The target was the small subunit of acetolactate synthase isozyme 1 from Escherichia coli.

Target sequence: MQNTTHDNVILELTVRNHPGVMTHVCGLFARRAFNVEGILCLPIQDSDKSHIWLLVNDDQRLEQMISQIDKLEDVVKVQRNQSDPTMFNKIAVFFQ

Starting minibinder sequence: PSKAELRQVLKETIEELGGEVTEKELDQITDQMVENIRLGRYSFEYYMEHGNSTIFFSKKANQ

This is the structural model for those sequences.
């Protein structure tokens, strides 16, 4: 069934702490002209991994994008986060 | 909006997303974000080139 909503979603990634990982993830989005509206990256304490949360549009290509992200060498896990995506707007106010 | 307000919003957002952050890490993240805002270091292109720290950007900064 086709998803036709244009609401934003939050993608949650668990990645290895390698300097190029963010470039690889963001490069997938850039090559497809896929909007990334916000990024939060935090190291996971006492580990070689980080969380990355991406605020993206709920585009019909998103499932393919998730599949491509999952294939990246440094991505351990990718999933949709069920949190309210408008929480990123609270932070965005400081950038205006 | 003040730095203290940003710090509180960051803390709440991280916790709601399921993340964990120490008070020291939160201070460091907040300071870095304030500096990045003042220096304009928050575009998608910046993240692609730098990509190794807590960074937030907003599309509204391009309007």
């Amino acid at each position: 069934m086709q998803n036709t909503t244009h609401d934003n979603v939050i993608l949650e990634l668990t990645v290895r702490n390698h300097p190029g990982v963010m470039t690889h993830v963001c490069g997938l989005f850039a090559r497809r002209a896929f909007n990334v509206e916000g990024i939060l990256c935090l190291p996971i304490q006492d580990s070689d991994k980080s969380h990355i949360w991406l605020l993206v549009n709920d585009d019909q290509r998103l499932e393919q994008m998730i599949s491509q992200i999952d294939k990246l060498e440094d991505v351990v896990k990718v999933q949709r986060n069920q949190s309210d995506p408008t929480m990123f707007n609270k932070i965005a106010v400081f950038f205006q | 909006p003040s730095k203290a307000e940003l710090r509180q919003v960051l803390k709440e957002t991280i916790e709601e997303l399921g993340g964990e952050v120490t008070e020291k890490e939160l201070d460091q993240i907040t300071d870095q974000m304030v500096e990045n805002i003042r220096l304009g270091r928050y575009s998608f292109e910046y993240y692609m080139e730098h990509g190794n720290s807590t960074i937030f950007f907003s599309k509204k900064a391009n309007q």

All structures and changes in binding were computed predictions, not laboratory measurements.

The first mutant, Leu6→Ile + Thr54→Ile + Ile55→Phe, showed no predicted change from the starting binder, which remained the template, the best design so far. In the binder's first helix, Ile6 met target Phe94 as leucine had. In its strand, Phe55 packed against target Ile39, Leu40 and Ile91, where isoleucine had made only glancing contacts, while loop residue 54 lost its faint hold. The added packing brought no net benefit.

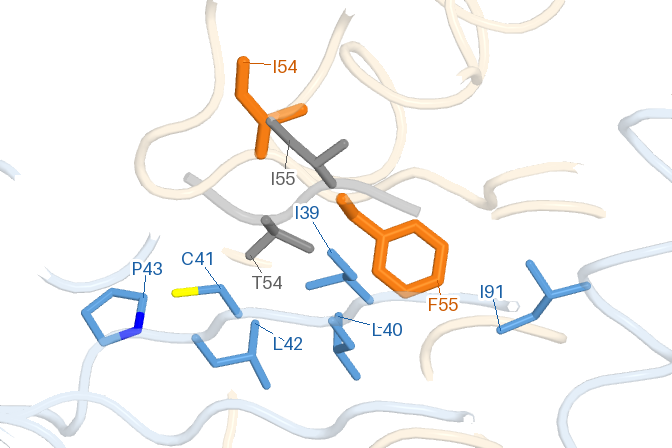
Ile55→Phe and Thr54→Ile near target Ile39, Leu40 and Ile91, with old side chains gray, new ones orange and target residues blue. In every panel, a dashed line is a polar contact in that particular model; the text follows the consensus of the predictions, so the two can differ.

Giving the binder Gly51→Ile + Ser53→Lys also left predicted binding about the same. In the loop before the strand, Gly51 had only grazed target Met22, whereas Ile51 reached target Val15, Asn17, Val21 and Ile52 and made a backbone hydrogen bond to Ser50. Binder residue 53 stayed peripheral. Neither change was kept.

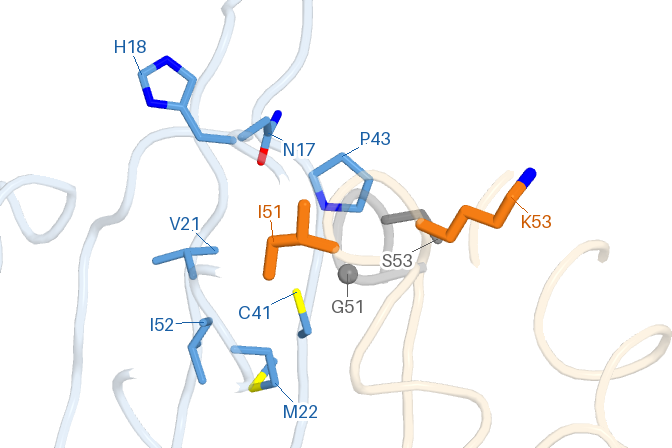
Gly51→Ile and Ser53→Lys near target Asn17, Val21 and Cys41, with the old binder overlaid on the new pose.

The prediction for Phe57→Tyr was a large loss. In the binder's strand, Phe57 had lain across target Val36, Glu37, Gly38 and Ile39. The mutant could not be placed reliably on the target, so no particular contact explained the cost of the added hydroxyl.

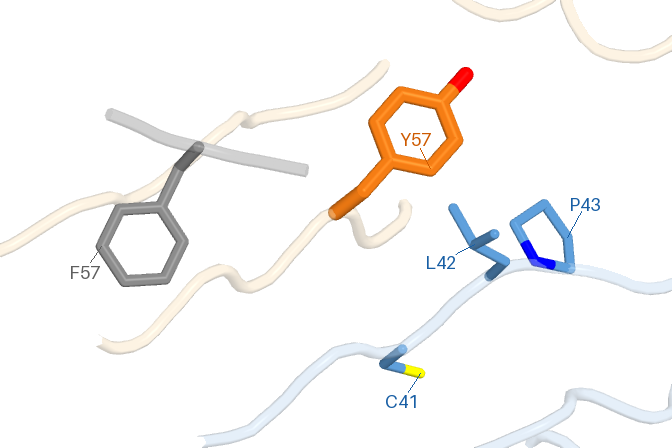
Phe57→Tyr with target Cys41, Leu42 and Pro43, the old binder overlaid on the new pose.

For the binder carrying Leu6→Met + Phe56→Ile + Ser58→Tyr, modelled association was on par with the template, which was retained. Met6 still met target Phe94. In the strand, Phe56 had covered target Phe88, Ile91, Ala92 and Phe95, whereas Ile56 reached only Leu40 and Phe95. Tyr58, replacing a scarcely engaged serine, took over that patch and hydrogen-bonded to the backbone of target Phe88. One ring may have compensated for the other.

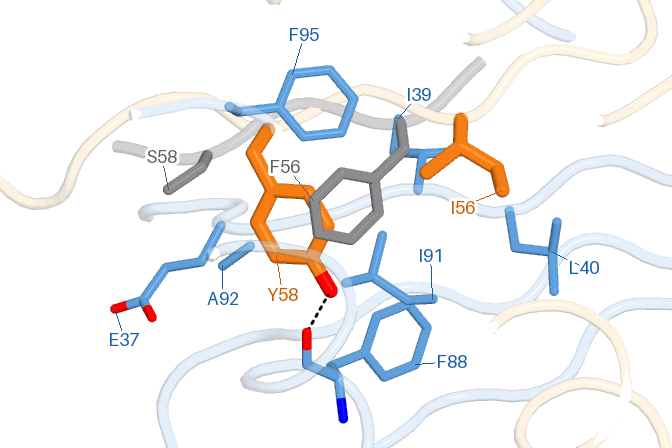
Ser58→Tyr and Phe56→Ile beside target Phe88, Ile91, Ala92 and Phe95.

The complex bearing Glu5→Asp was predicted to be about as tight as the template's. Both acidic side chains rested against target Phe94 from the binder's first helix, suggesting that their length mattered little.

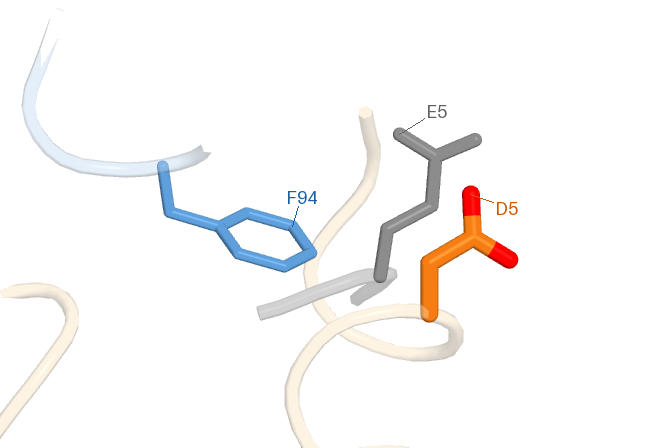
Glu5→Asp beside target Phe94.

After Tyr47→Leu + Ile55→Phe + Phe57→Tyr, predicted affinity was much higher, and this mutant became the template. In the binder's third helix, Leu47 packed against target Met22 and Ile39, where tyrosine had only brushed Met22. Binder Phe55, Tyr57 and Lys59 formed backbone-to-backbone hydrogen bonds with target Cys41, Ile39 and Glu37, respectively, the alternating pattern of paired β-strands.

This pairing plausibly underlay the gain, but no single change could be credited. Tyr57 alone had been strongly unfavorable and Phe55 had been part of a neutral mutant, so the surrounding residues appeared to matter.

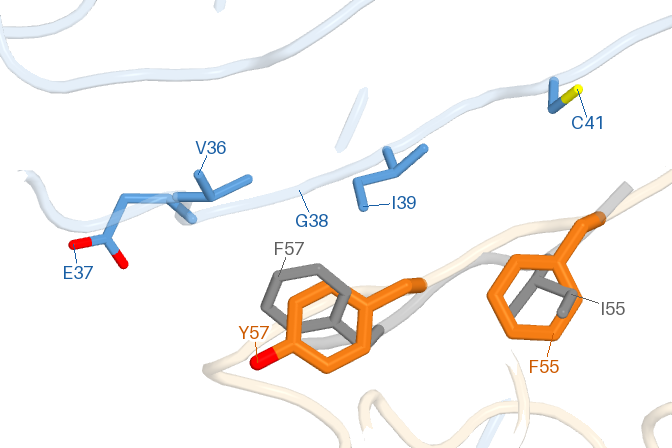
Phe57→Tyr and Ile55→Phe along target Glu37, Gly38, Ile39 and Cys41.

Leu6→Ile + Ser53→Phe + Ala61→His was a large predicted regression from the new template. Ile6 kept its contact with target Phe94. Phe53, replacing a lightly engaged loop serine, reached target Asn17, Val21, Met22, Cys41 and Ser50 and paired with the Leu42 backbone. In the binder's tail, His61 added a hydrogen bond to target Phe95 and contact with Gln96. However, the binder's first helix lost contacts with target Met87, Ile91 and Phe94, which may have outweighed these additions.

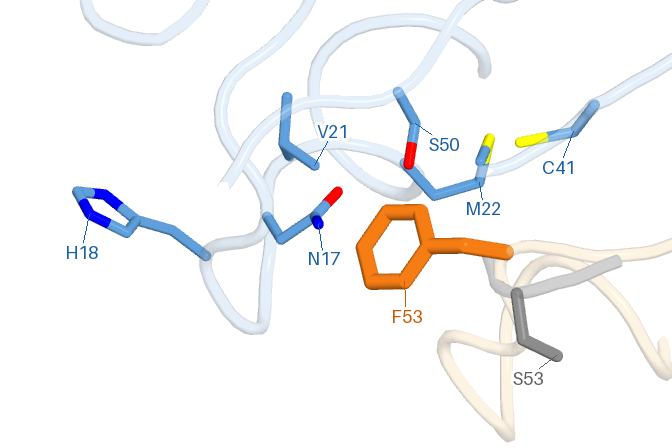
Ser53→Phe among target Asn17, Val21, Met22 and Cys41.

Introducing Asn52→Val + Phe56→Tyr resulted in a large loss of predicted binding. The binder's loop residue Asn52 had touched target Met22, and Phe56 had sat among target Leu40, Phe88, Ile91, Ala92 and Phe95. Burying a hydroxyl in such nonpolar surroundings could be costly, but the mutant had no dependable modelled placement and the two changes could not be separated.

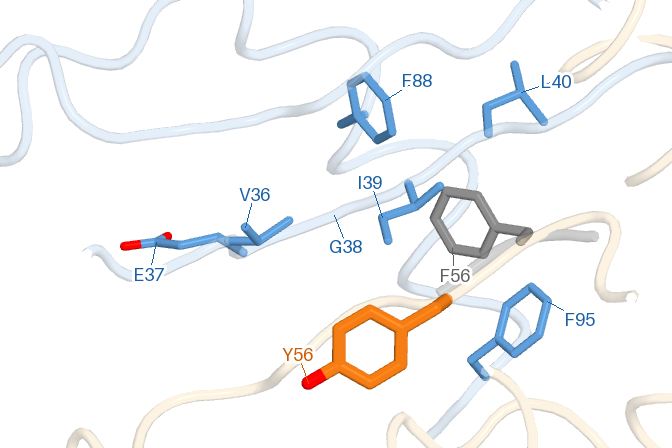
Phe56→Tyr with target Leu40, Phe88 and Phe95.

The computed verdict on Glu5→Tyr + Tyr57→Met was no change, and the template stood. Tyr5 still lay against target Phe94. Met57 preserved both the packing against target Gly38 and Ile39 and the backbone bond to Ile39, suggesting that the paired strand did not require a ring here.

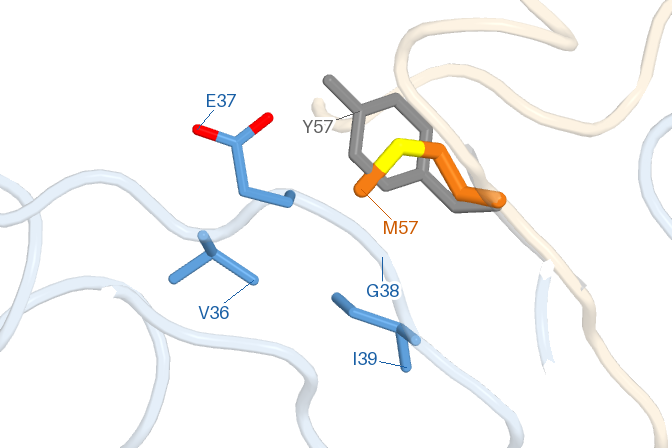
Tyr57→Met beside target Gly38 and Ile39.

With Glu16→Met + Phe56→Tyr, predicted association was disfavored relative to the template. The binder settled differently on the target: residue 16 of its first helix left target Ser83 and Met87 for Glu37, and residue 56 left its hydrophobic patch for target Met22 and Cys41. This second loss involving Tyr56 strengthened the suspicion against the hydroxyl, again without isolating it.

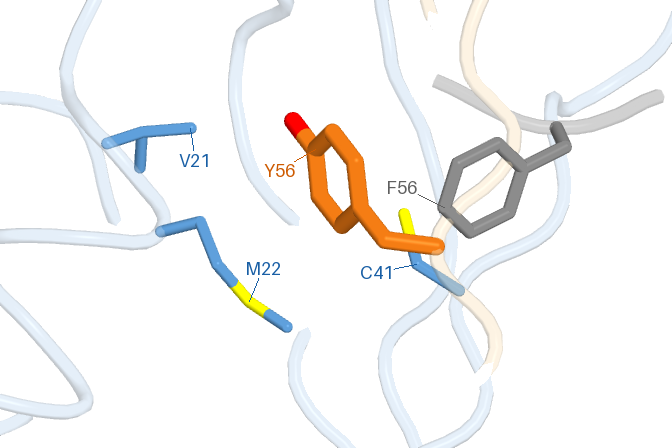
Phe56→Tyr with target Val21, Met22 and Cys41, the old binder overlaid on the new pose.

The complex bearing Val9→Gln + Asn52→Trp was predicted to be far looser. From the binder's first helix, Val9 had packed against target Lys90, Ile91 and Phe94, while binder Asn52 had met target Met22. A polar amide on the helix face or a bulky indole in the loop might have been responsible, but the mutant's position was too uncertain to tell.

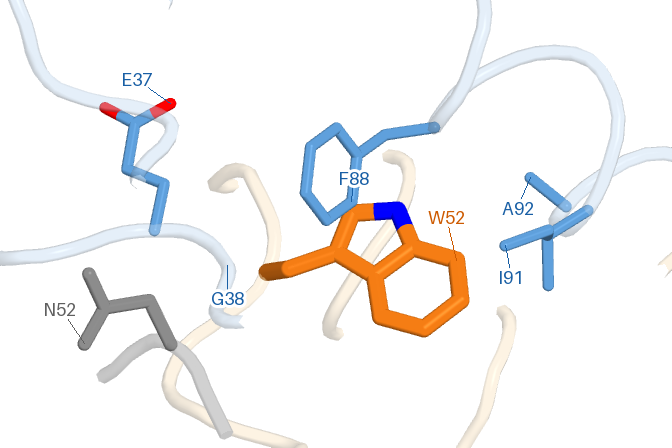
Asn52→Trp with target Glu37, Phe88 and Ile91, the old binder overlaid on the new pose.

After Phe44→Leu + Gly51→His, computed affinity was higher, and both changes were carried forward. In the third helix, Leu44 gave up most of phenylalanine's packing against target Cys26 and Ile39. Binder His51 lay against target Asn17, His18 and Pro19 and hydrogen-bonded to Asn17, where glycine had merely skimmed Pro19. An imidazole plausibly suited this partly polar loop, although a contribution from Leu44 could not be excluded.

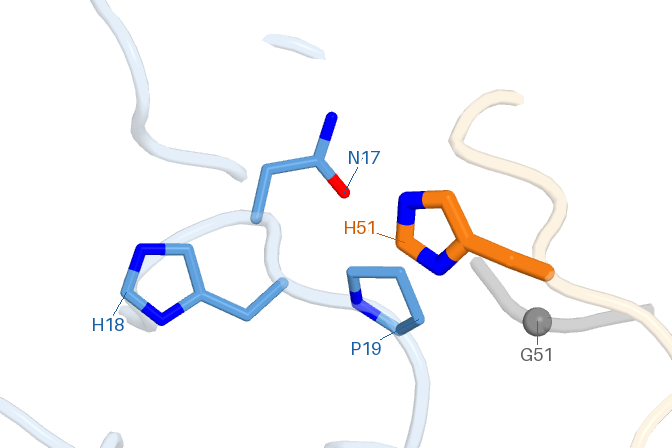
Gly51→His beside target Asn17, His18 and Pro19.

Gly19→Val was a predicted improvement and entered the template. In the loop after the binder's first helix, glycine had made no lasting contact, whereas valine packed against the target's His51 and Trp53. Nearby, binder Glu16 gained a hydrogen bond to the backbone of target Asp84. Here the gain belonged to one change, probably because a small hydrophobic side chain covered the target's rings.

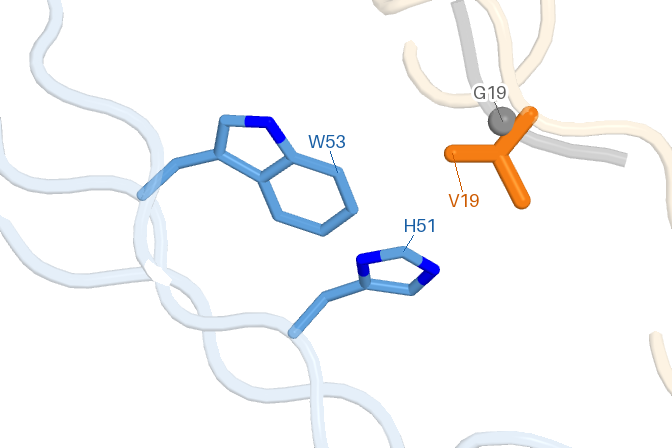
Gly19→Val beside target His51 and Trp53.

Adding Val21→Phe + Phe55→Tyr + Ser58→Leu left expected binding unchanged, and none was kept. Phe21 brought a previously unengaged loop position onto target Leu42, and Leu58 packed against target Phe88, Asn89 and Ala92, going well beyond serine. Tyr55 kept the backbone bond to target Cys41 but not the packing. Binder Ile14 and Leu10 lost contact with target Leu42 and Ile91, respectively, so the mutant seemed to trade one set of contacts for another.

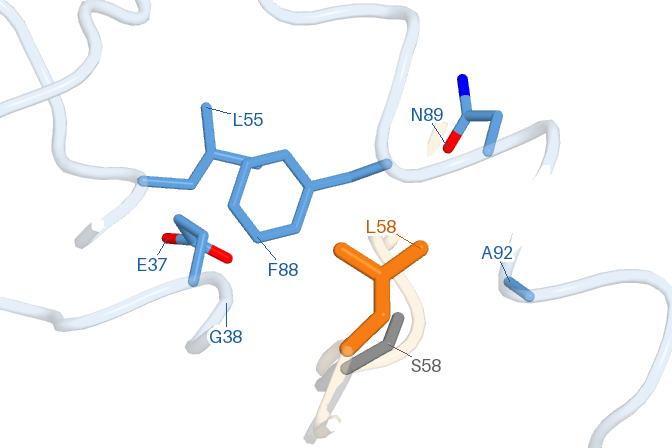
Ser58→Leu near target Phe88, Asn89 and Ala92.

The prediction for Met48→Phe was no change, so methionine stayed. From the third helix, both side chains packed against target Thr23 and Cys26. The ring also reached target Met22, but the backbone hydrogen bond to Thr23 disappeared, as did a bond from binder His51 to target Asn17. Gains and losses may have cancelled.

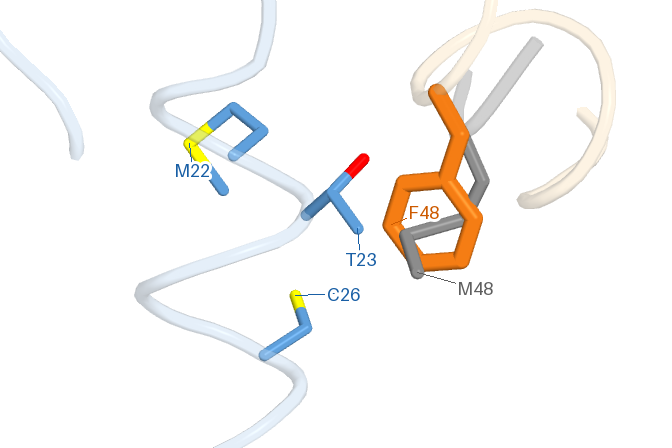
Met48→Phe beside target Met22, Thr23 and Cys26.

For the binder carrying Ser53→Pro + Thr54→Ile, modelled association was strongly disfavored. The original loop residues had lightly touched target Cys41, Leu42 and Pro43, and both replacements packed against Pro43. Hydrogen bonds from binder His51 to target Asn17 and from binder Glu16 to target Asp84 were lost. Proline restricts the backbone, and a stiffer, more hydrophobic loop may have shifted the binder's seating.

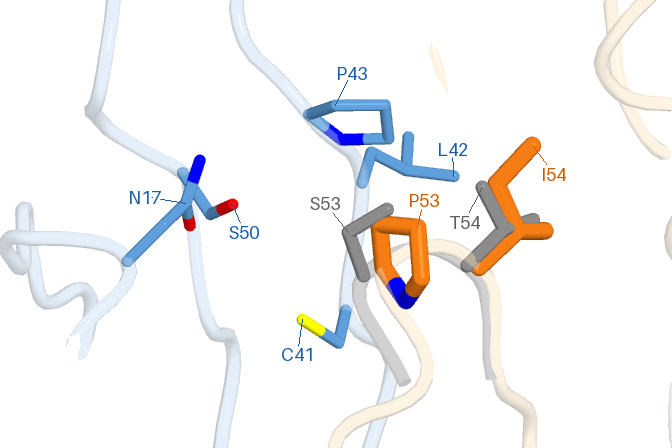
Ser53→Pro and Thr54→Ile near target Cys41, Leu42 and Pro43.

The complex bearing Ile29→Met was predicted to be looser than the template's. Both residues met target Leu42 from the binder's second helix. Elsewhere, binder Leu10 and Glu16 lost packing against target Ile91 and Met87, respectively, while binder His51 gained contacts. These mixed shifts did not clearly explain the loss.

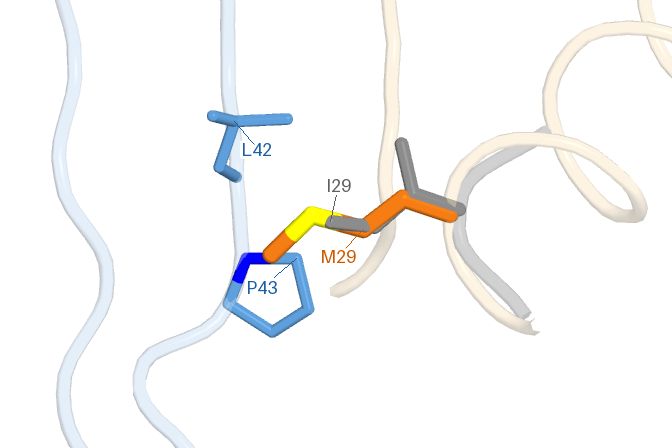
Ile29→Met beside target Leu42 and Pro43.

After Leu17→Ile, predicted affinity was lower. Both isomers packed against target Trp53 and Met87 from the binder's first helix. The adjacent Glu16, however, lost its hydrogen bonds to target Ser83 and Asp84 and formed a salt bridge with target Lys90. Branching closer to the backbone may have disturbed this end of the helix.

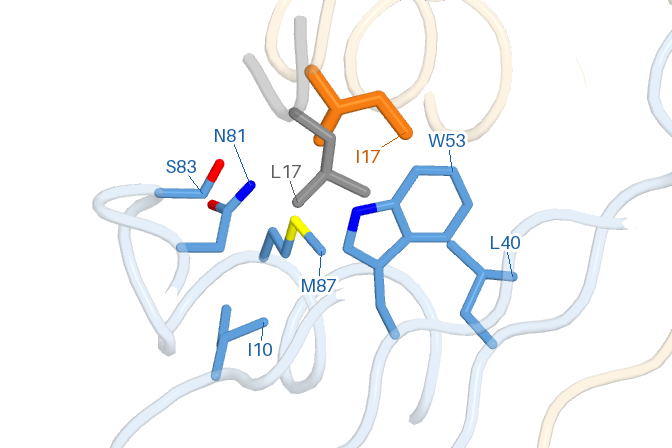
Leu17→Ile near target Trp53, Ser83 and Met87.

The best design overall carried Gly19→Val + Phe44→Leu + Tyr47→Leu + Gly51→His + Ile55→Phe + Phe57→Tyr. It was predicted to bind far better than the starting binder, with a confidently modelled interface.

Final sequence: PSKAELRQVLKETIEELGVEVTEKELDQITDQMVENIRLGRYSLEYLMEHHNSTFFYSKKANQ

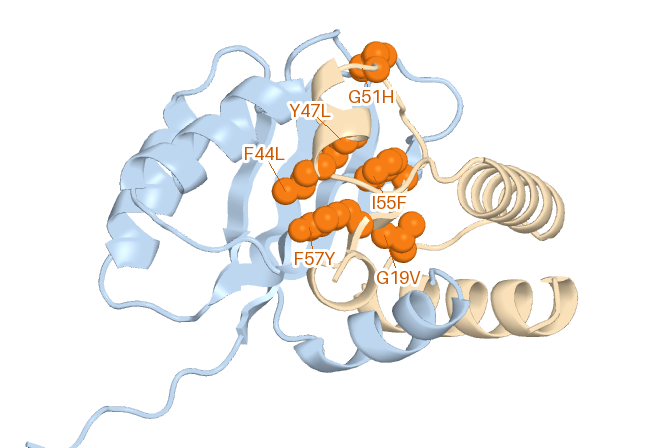
The whole final complex, with the target pale blue, the binder pale orange and side chains that differ from the start as orange spheres.

Taken together, the predictions favored a binder whose backbone at positions 55, 57 and 59 paired with target Cys41, Ile39 and Glu37, accompanied by Leu47 against target Met22 and Ile39. Once paired, the strand accepted Phe or Tyr at 55 and Tyr or Met at 57 in the combinations tried. The target's nonpolar patch from Phe88 to Phe95 called for an aromatic ring, supplied by binder Phe56, and hydrophobic helix residues such as Val9. Toward the edges, the predictions favored binder Leu17 and Val19 against target Trp53, Ile29 against target Leu42, and a polar ring, His51 (introduced with Leu44), beside target Asn17.

They disfavored Ile17, Met29, Tyr57 without its companion changes, and combinations that put polar groups at binder positions 9 or 56 or Val, Trp, Phe or Pro into the loop at 52 and 53. Extra contacts alone did not ensure a predicted gain, particularly when they displaced existing ones.